# Minibinder mutations against a ClpX-type ZB domain-containing protein

The target was a ClpX-type ZB domain-containing protein from Nocardioides.

Target sequence: MDLDPSLKFCSFCGDEGRADPPLFGGLGAFICGTCVADFGAALSGDRELRSPPWERMSDPELLGHLWSIQQSAFQAEEFLVEWVDLARSRKLSWTSIGQALGIPRREAQERFSTGAR

Starting minibinder: DERERELQLAIMENGDRSVAIGERRAELLRKGKAKSEREARRIRKTALRKFGQAAEIYKSISQTSGDPEVARLAKEKLEIAEKGLSEVSALQ

This is the structural model for those sequences.
């Protein structure tokens, strides 16, 4: 259940986790100290918070961000798998897990069963 | 032409990031750092995925780039990614 923080990536920039400062975790996402500082500066008014940023982003930057977004999506899926594993370890049924996710029991079992891979 | 080279180099950086992840995960497996068999399977799955992603990126650029230096670099990087795939597959 507990994975080494160095196996995790910042959901905002894609950087790999470090021991110091560590990533800060939430439900399905992690953030590094650099991203926290950047958002803090934006919130305090030290930087203008502009959206959407992609209008001024260069094509190389955009393509790099696709990789980072995909990394975040992979990480979120792995996190969900870990939580489903926790639910199974507490003997929650595939029916209950499926209902919680809004998917049929069979789909929940196929997607998250360790025997499937 | 110069723009295409810039884009291809940026795309290869994506591959490089994937290789770095794959190599770190392969090292964890070789050192027996997984805390359970389930965690080991996830580490291995990620390593294979990342080396595979890198290989596909480098292969595509090696086949489509009009810049001989970019194509050659991509082929060299492809060999690294393919070696990683082979080594992780052998760890089983």
């Amino acid at each position: 259940m507990d994975l080494d923080p160095s196996l995790k990536f910042c959901s905002f920039c894609g950087d790999e986790g470090r021991a110091d400062p560590p990533l800060f975790g939430g439900l399905g996402a992690f953030i590094c100290g650099t991203c926290v500082a950047d958002f803090g500066a934006a919130l305090s008014g030290d930087r203008e918070l502009r959206s959407p940023p992609w209008e001024r982003m260069s094509d190389p930057e955009l393509l790099g961000h696709l990789w980072s977004i995909q990394q975040s999506a992979f990480q979120a899926e792995e996190f969900l798998v870990e939580w489903v594993d926790l639910a199974r370890s507490r003997k929650l049924s595939w029916t209950s897990i499926g209902q919680a996710l809004g998917i049929p029991r069979r789909e929940a079992q196929e997607r998250f069963s360790t025997g499937a891979r | 032409d110069e723009r295409e080279r810039e884009l291809q180099l940026a795309i290869m950086e994506n591959g490089d990031r994937s290789v770095a992840i794959g190599e770190r995960r392969a090292e964890l497996l070789r050192k027996g750092k997984a805390k359970s068999e389930r965690e080991a399977r996830r580490i291995r799955k990620t390593a294979l995925r990342k080396f595979g992603q890198a290989a596909e990126i480098y292969k595509s650029i090696s086949q489509t780039s009009g810049d001989p230096e970019v194509a050659r670099l991509a082929k060299e990087k492809l060999e690294i990614a393919e070696k990683g795939l082979s080594e992780v597959s052998a760890l089983q």

All structures and binding effects described here were computed, and none was measured.

## Helix 1 and the target surface from Asp59 to Ser68

The first step combined the binder mutations p.Glu6Arg, p.Arg17Lys and p.Ser18Asn, and was computed to be unfavorable. Originally, Glu6 lay against the target's Pro60, Arg17 rested on target Trp67 and hydrogen-bonded to target Ser68, and Ser18 hydrogen-bonded to that same tryptophan. The variant could not be placed reliably, leaving the cause unclear.

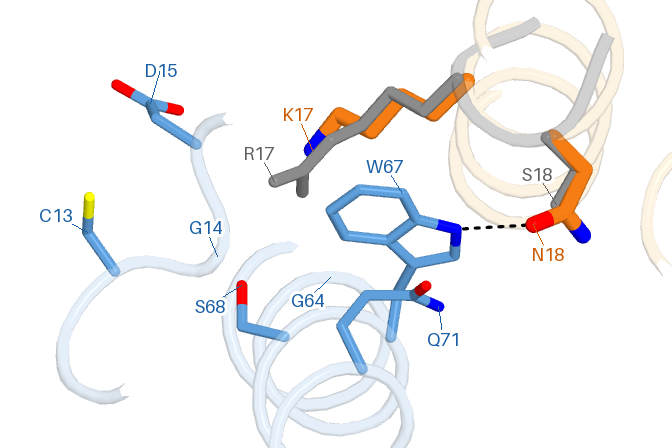
p.Arg17Lys and p.Ser18Asn near target Trp67 and Ser68, with old side chains in gray, new ones in orange and target residues in blue. In every panel, a dashed line is a polar contact in that particular model; a bond that most other predictions lack is treated as absent in the text.

Next, p.Arg3Tyr was predicted to be advantageous, and this variant became the current lead. Arg3 had formed a salt bridge with target Asp59, whereas tyrosine hydrogen-bonded to the aspartate and lay against it. A rigid ring with a hydroxyl may suit this site better than a flexible cation. Binder Lys45 also gained contact with target Arg117.

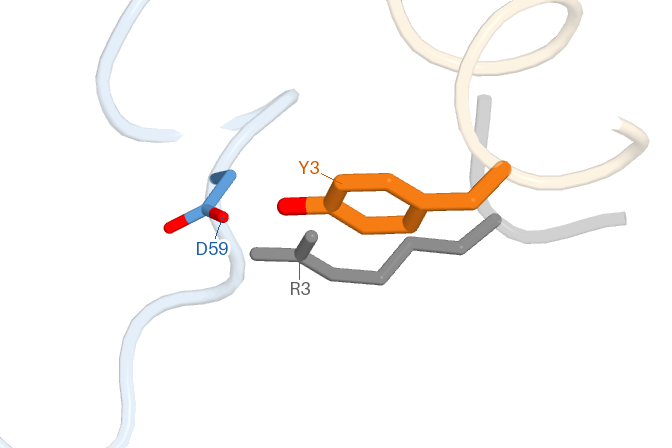
p.Arg3Tyr beside target Asp59.

Pairing p.Tyr3Arg with p.Asn14Ala was expected to reduce affinity sharply, so Tyr3 stayed. No dependable complex emerged. Since the reversion merely restored the starting arginine, the missing asparagine was the likelier cause. Asn14 had hydrogen-bonded to the backbone of target Leu63 and nestled against target Trp67, and alanine cannot make side-chain hydrogen bonds.

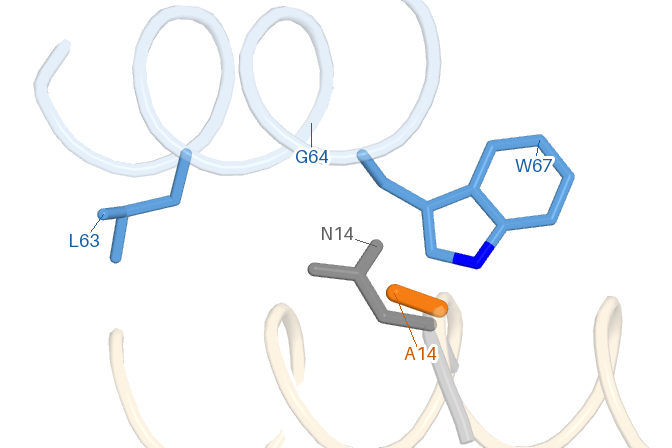
p.Asn14Ala near target Leu63, Gly64 and Trp67.

The mutations p.Leu7Met and p.Lys45Leu were together computed to be unfavorable and were dropped. Methionine kept leucine's contacts with target Asp59 and Pro60 and also reached target Leu63. On helix 2, Leu45 lost lysine's hydrogen bond to the backbone of target Arg117 and found no lasting partner, which may have outweighed the extra reach.

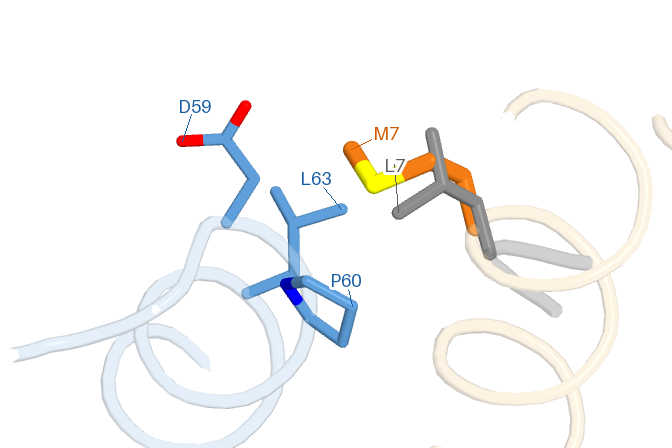
p.Leu7Met among target Asp59, Pro60 and Leu63.

## Polar and charged contacts along both helices

A step with p.Lys45Tyr and p.Thr46Asn was predicted to be severely damaging. In the current lead, Lys45 held the backbone of target Arg117 despite their like charges, and Thr46 hydrogen-bonded to target Glu78. The variant's position was too uncertain to show which replacement mattered.

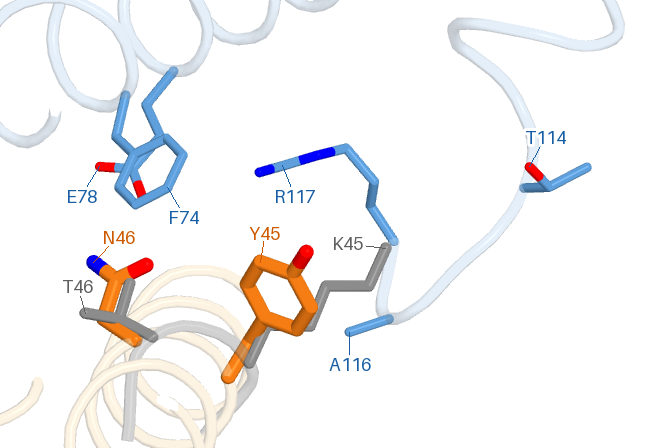
p.Lys45Tyr and p.Thr46Asn near target Glu78 and Arg117.

Combining p.Arg24Lys with p.Arg25Tyr was expected to reduce affinity and was not kept. Both arginines, on helix 1, had formed salt bridges with target Glu16, and Arg25 also hydrogen-bonded to the backbone of target Leu7. Shortening one cation while removing the other might have loosened this patch, but there was no trustworthy model to check.

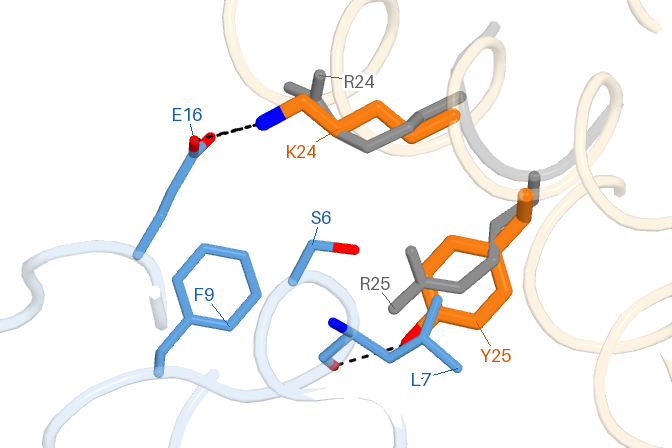
p.Arg24Lys and p.Arg25Tyr near target Leu7 and Glu16.

With p.Ile21Leu and p.Arg38Tyr, the step was computed to be unfavorable. Leu21 stayed on target Trp67 but exchanged target Phe9 for Glu16, a poorer partner for a hydrocarbon. On helix 2, Tyr38 replaced a salt bridge to target Asp85 with a hydrogen bond, and binder Arg42 lost its salt bridge to target Glu82. Weaker charge pairing along this acidic stretch was a plausible cost.

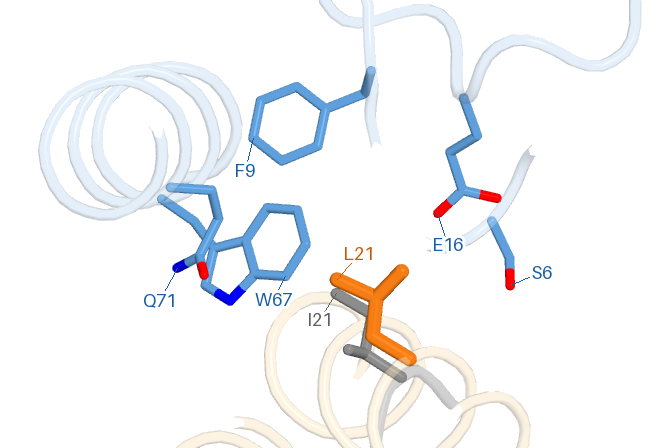
p.Ile21Leu near target Phe9, Glu16 and Trp67.

The triple mutation p.Asp1Asn, p.Leu7Glu and p.Arg24Lys was predicted to be highly damaging and yielded no credible arrangement. Asp1 had no regular target partner, and lysine preserved the charge facing target Glu16. Suspicion therefore fell on Glu7, which put an acid where leucine had covered target Asp59 and Pro60.

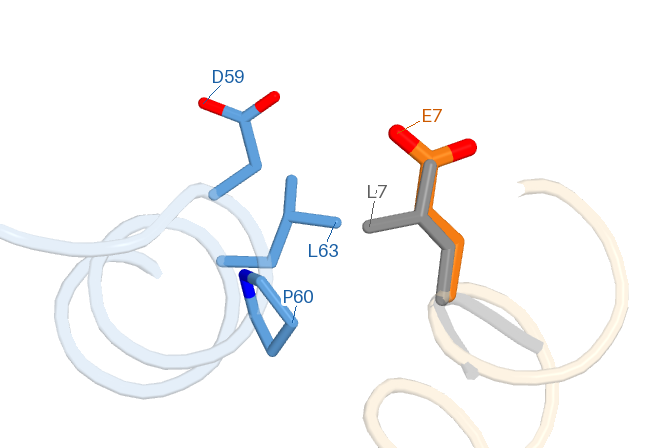
p.Leu7Glu near target Asp59, Pro60 and Leu63, with the variant laid onto the earlier design's pose.

Another triple, p.Leu7Glu, p.Arg17Lys and p.Arg42Gln, was expected to reduce affinity greatly, and the current lead stood. Its placement was again unresolved. Besides introducing the same acid, it shortened the side chain on target Trp67 and removed the charge that had paired with target Glu82.

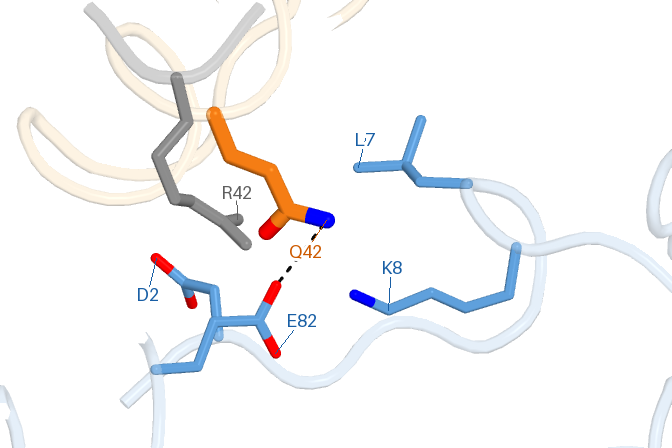
p.Arg42Gln near target Lys8 and Glu82.

The neutral amides of p.Glu6Gln and p.Arg24Gln were computed to be unfavorable as a pair and were set aside. Gln6 drifted off target Pro60, while Gln24 gave up the salt bridge to target Glu16 and only grazed target Ser6. Binder Lys45 also lost its hold on target Arg117. The result was consistent with position 24 needing a positive charge.

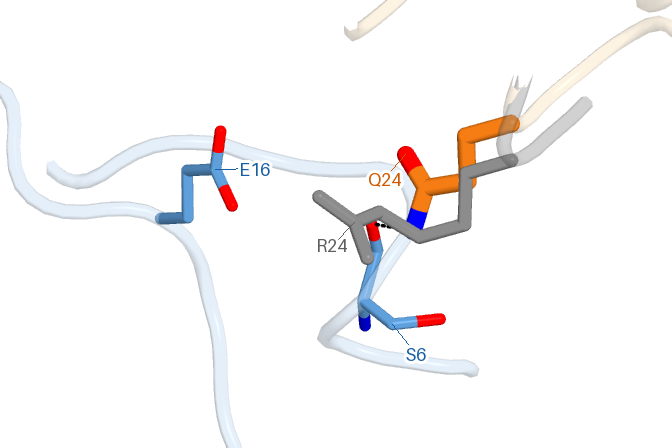
p.Arg24Gln near target Ser6 and Glu16.

Together, p.Arg17Lys, p.Lys33Arg and p.Lys50Glu were expected to enhance affinity, and all entered the current lead. Lys17 remained on target Trp67 without arginine's hydrogen bond to target Ser68. Loop position 33 stayed clear of the target, and Glu50, on helix 2, hydrogen-bonded to target Gln71 as lysine had, an amide being able to partner either charge. Binder Leu28 gained target Leu7, but binder Ile21 and Lys45 lost contacts, so the model did not readily explain the gain.

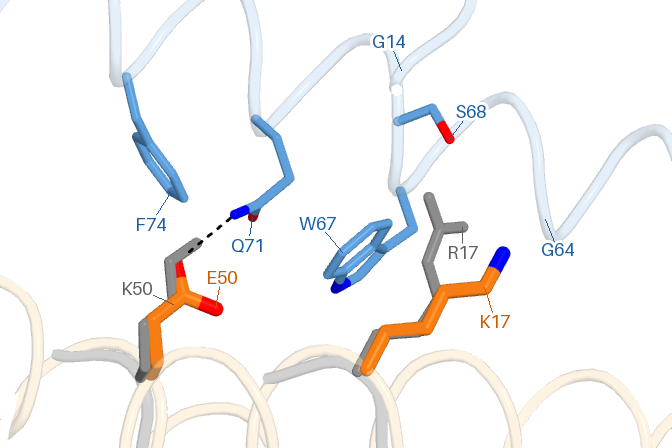
p.Arg17Lys and p.Lys50Glu near target Trp67, Ser68 and Gln71.

The step with p.Met12Ile and p.Arg24Lys was predicted to be advantageous, and both were carried forward. Neither residue at position 12 had lasting target contact, and Lys24 preserved the salt bridge to target Glu16. Binder Leu7 now reached target Leu63, while binder Arg49 lost a salt bridge to target Glu78. Any benefit may have been indirect, since Lys24 had also appeared in unfavorable combinations.

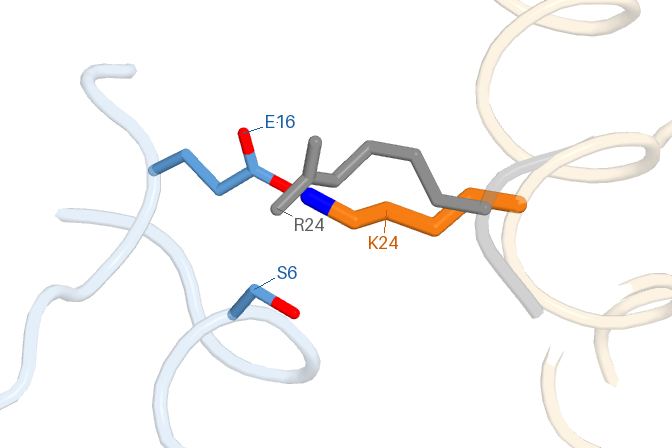
p.Arg24Lys near target Ser6 and Glu16.

## Nonpolar contacts and their charged borders

Introducing p.Ala10Glu, p.Leu28Lys and p.Lys35Arg was computed to be strongly unfavorable, and none was retained. Glu10 placed a larger, charged group where alanine had met target Pro60, and extended to target Gly64. Lys28 still touched target Leu7 and added a salt bridge to target Asp4, while Arg35, in a loop, settled against target Asp2, which lysine had only brushed. Binder Leu7 lost target Leu63. The cost of putting charges against nonpolar surface perhaps exceeded the value of the new contacts.

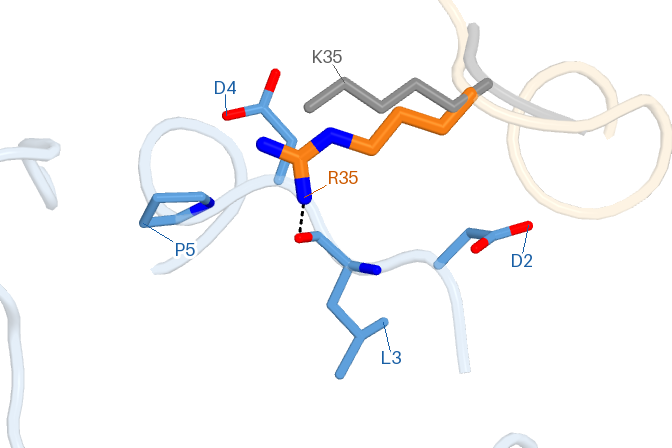
p.Lys35Arg near target Asp2, Leu3, Asp4 and Pro5.

The pair p.Leu7Glu and p.Thr46Lys was predicted to be very damaging, leaving the current lead unchanged. Glu7 still lay on target Pro60 and Leu63, but its carboxylate sat close to the like charge of target Asp59, a mismatch that fitted every Glu7 variant. Lys46 turned threonine's hydrogen bond with target Glu78 into a salt bridge, yet approached the positive target Lys8.

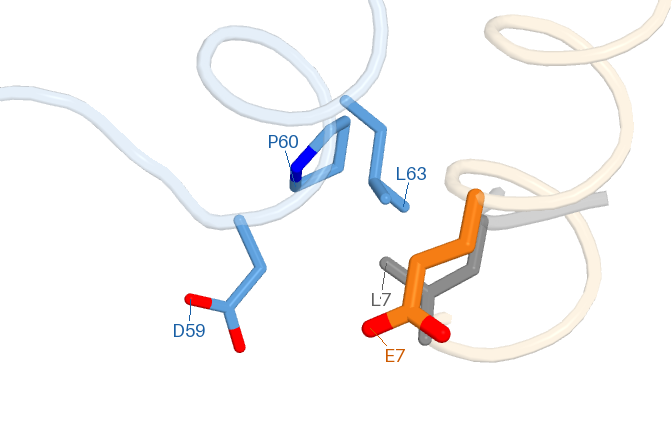
p.Leu7Glu among target Asp59, Pro60 and Leu63.

Swapping isomers through p.Ile21Leu and p.Leu28Ile was expected to reduce affinity, and the variant was discarded. Position 21 stayed on target Trp67 and position 28 on target Leu7. The hydrogen bond to target Gln71 from binder Glu50 gave way to one between binder Gln53 and target Gln70. These shifts offered no clear explanation.

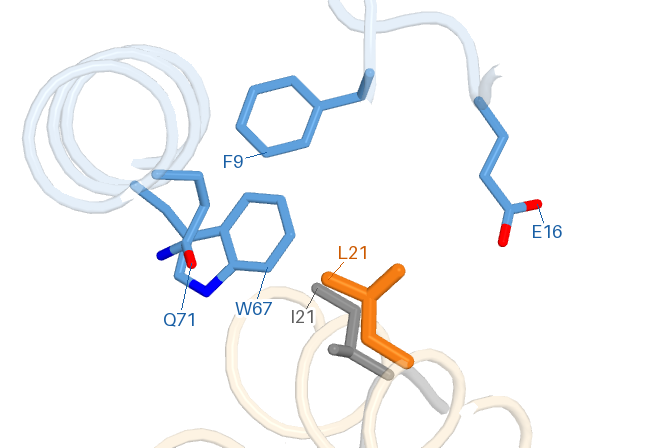
p.Ile21Leu near target Phe9 and Trp67.

The combination of p.Ile21Leu and p.Arg25Tyr was computed to be favorable and became the current lead. Leu21 spread from target Trp67 onto target Leu7 and Phe9. Tyr25 lay against target Leu7 without arginine's backbone hydrogen bond, and binder Lys24 joined it as binder Leu28 withdrew. A more continuous hydrophobic patch may have helped. Both mutations had appeared in unfavorable steps, so their value seemed to depend on context.

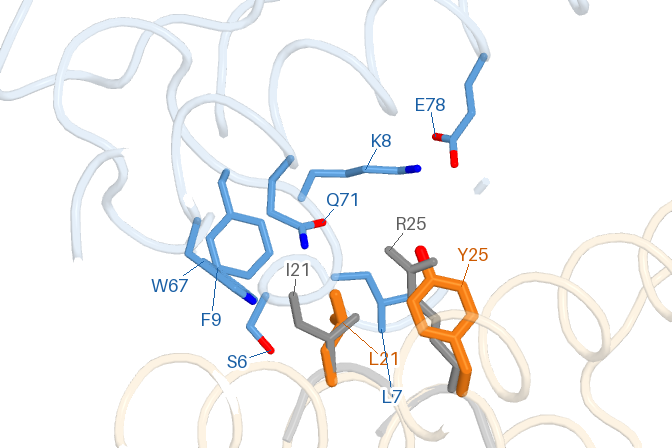
p.Ile21Leu and p.Arg25Tyr near target Leu7, Phe9 and Trp67.

The mutations p.Glu6Asn and p.Arg38Asn were predicted to be tolerated, with essentially no change, and were not adopted. Asn6 only skimmed target Pro60, and Asn38 lost the salt bridge to target Asp85, retaining faint contact with target Thr114 and Arg117. The original contacts therefore appeared dispensable in this background.

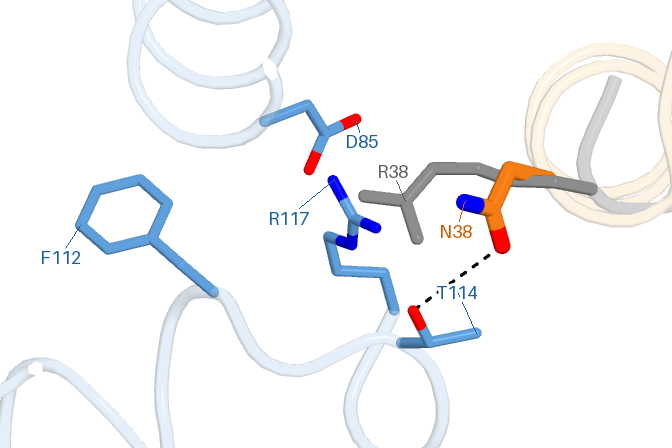
p.Arg38Asn near target Asp85, Thr114 and Arg117.

## What the target wants from a binder

The best design overall carried p.Arg3Tyr, p.Met12Ile, p.Arg17Lys, p.Ile21Leu, p.Arg24Lys, p.Arg25Tyr, p.Lys33Arg and p.Lys50Glu. It was predicted to be far more favorable than the starting design, with a confidently modelled interface.

Final minibinder: DEYERELQLAIIENGDKSVALGEKYAELLRKGRAKSEREARRIRKTALREFGQAAEIYKSISQTSGDPEVARLAKEKLEIAEKGLSEVSALQ

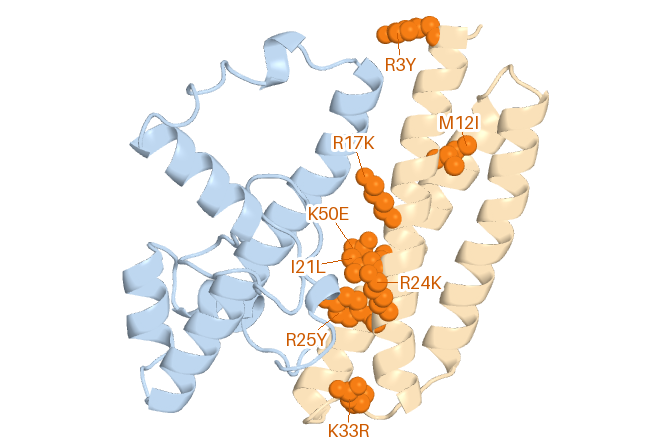
The whole final complex, with the target in pale blue, the binder in pale orange and side chains that differ from the start as orange spheres.

The predictions favored an interface carried mainly by helix 1. Tyr3, the only mutation to help when made alone, met target Asp59, while nonpolar Leu7, Ala10 and Ile11 covered target Pro60 and Leu63. Around target Trp67, the models favored hydrogen bonding from Asn14 and Ser18, with the long side chain of Lys17 alongside. Leu21 and Tyr25 worked as a pair on the patch formed by target Leu7, Phe9 and Trp67, and position 24 appeared to need a cation for target Glu16.

On helix 2, the favored design placed Arg38 and Arg42 at target Asp85, although Arg38 seemed replaceable. Arg49 and Gln53 rested on target Phe74, and position 50 supplied a hydrogen bond to target Gln71.

The predictions argued most clearly against an acid at binder position 7 and alanine at 14. More tentatively, because the mutations came in groups, they disfavored charges at 10 and 28, a neutral residue at 24, and replacing Thr46. New salt bridges were no guarantee of better predicted binding, especially where a charge also met nonpolar surface or a like charge.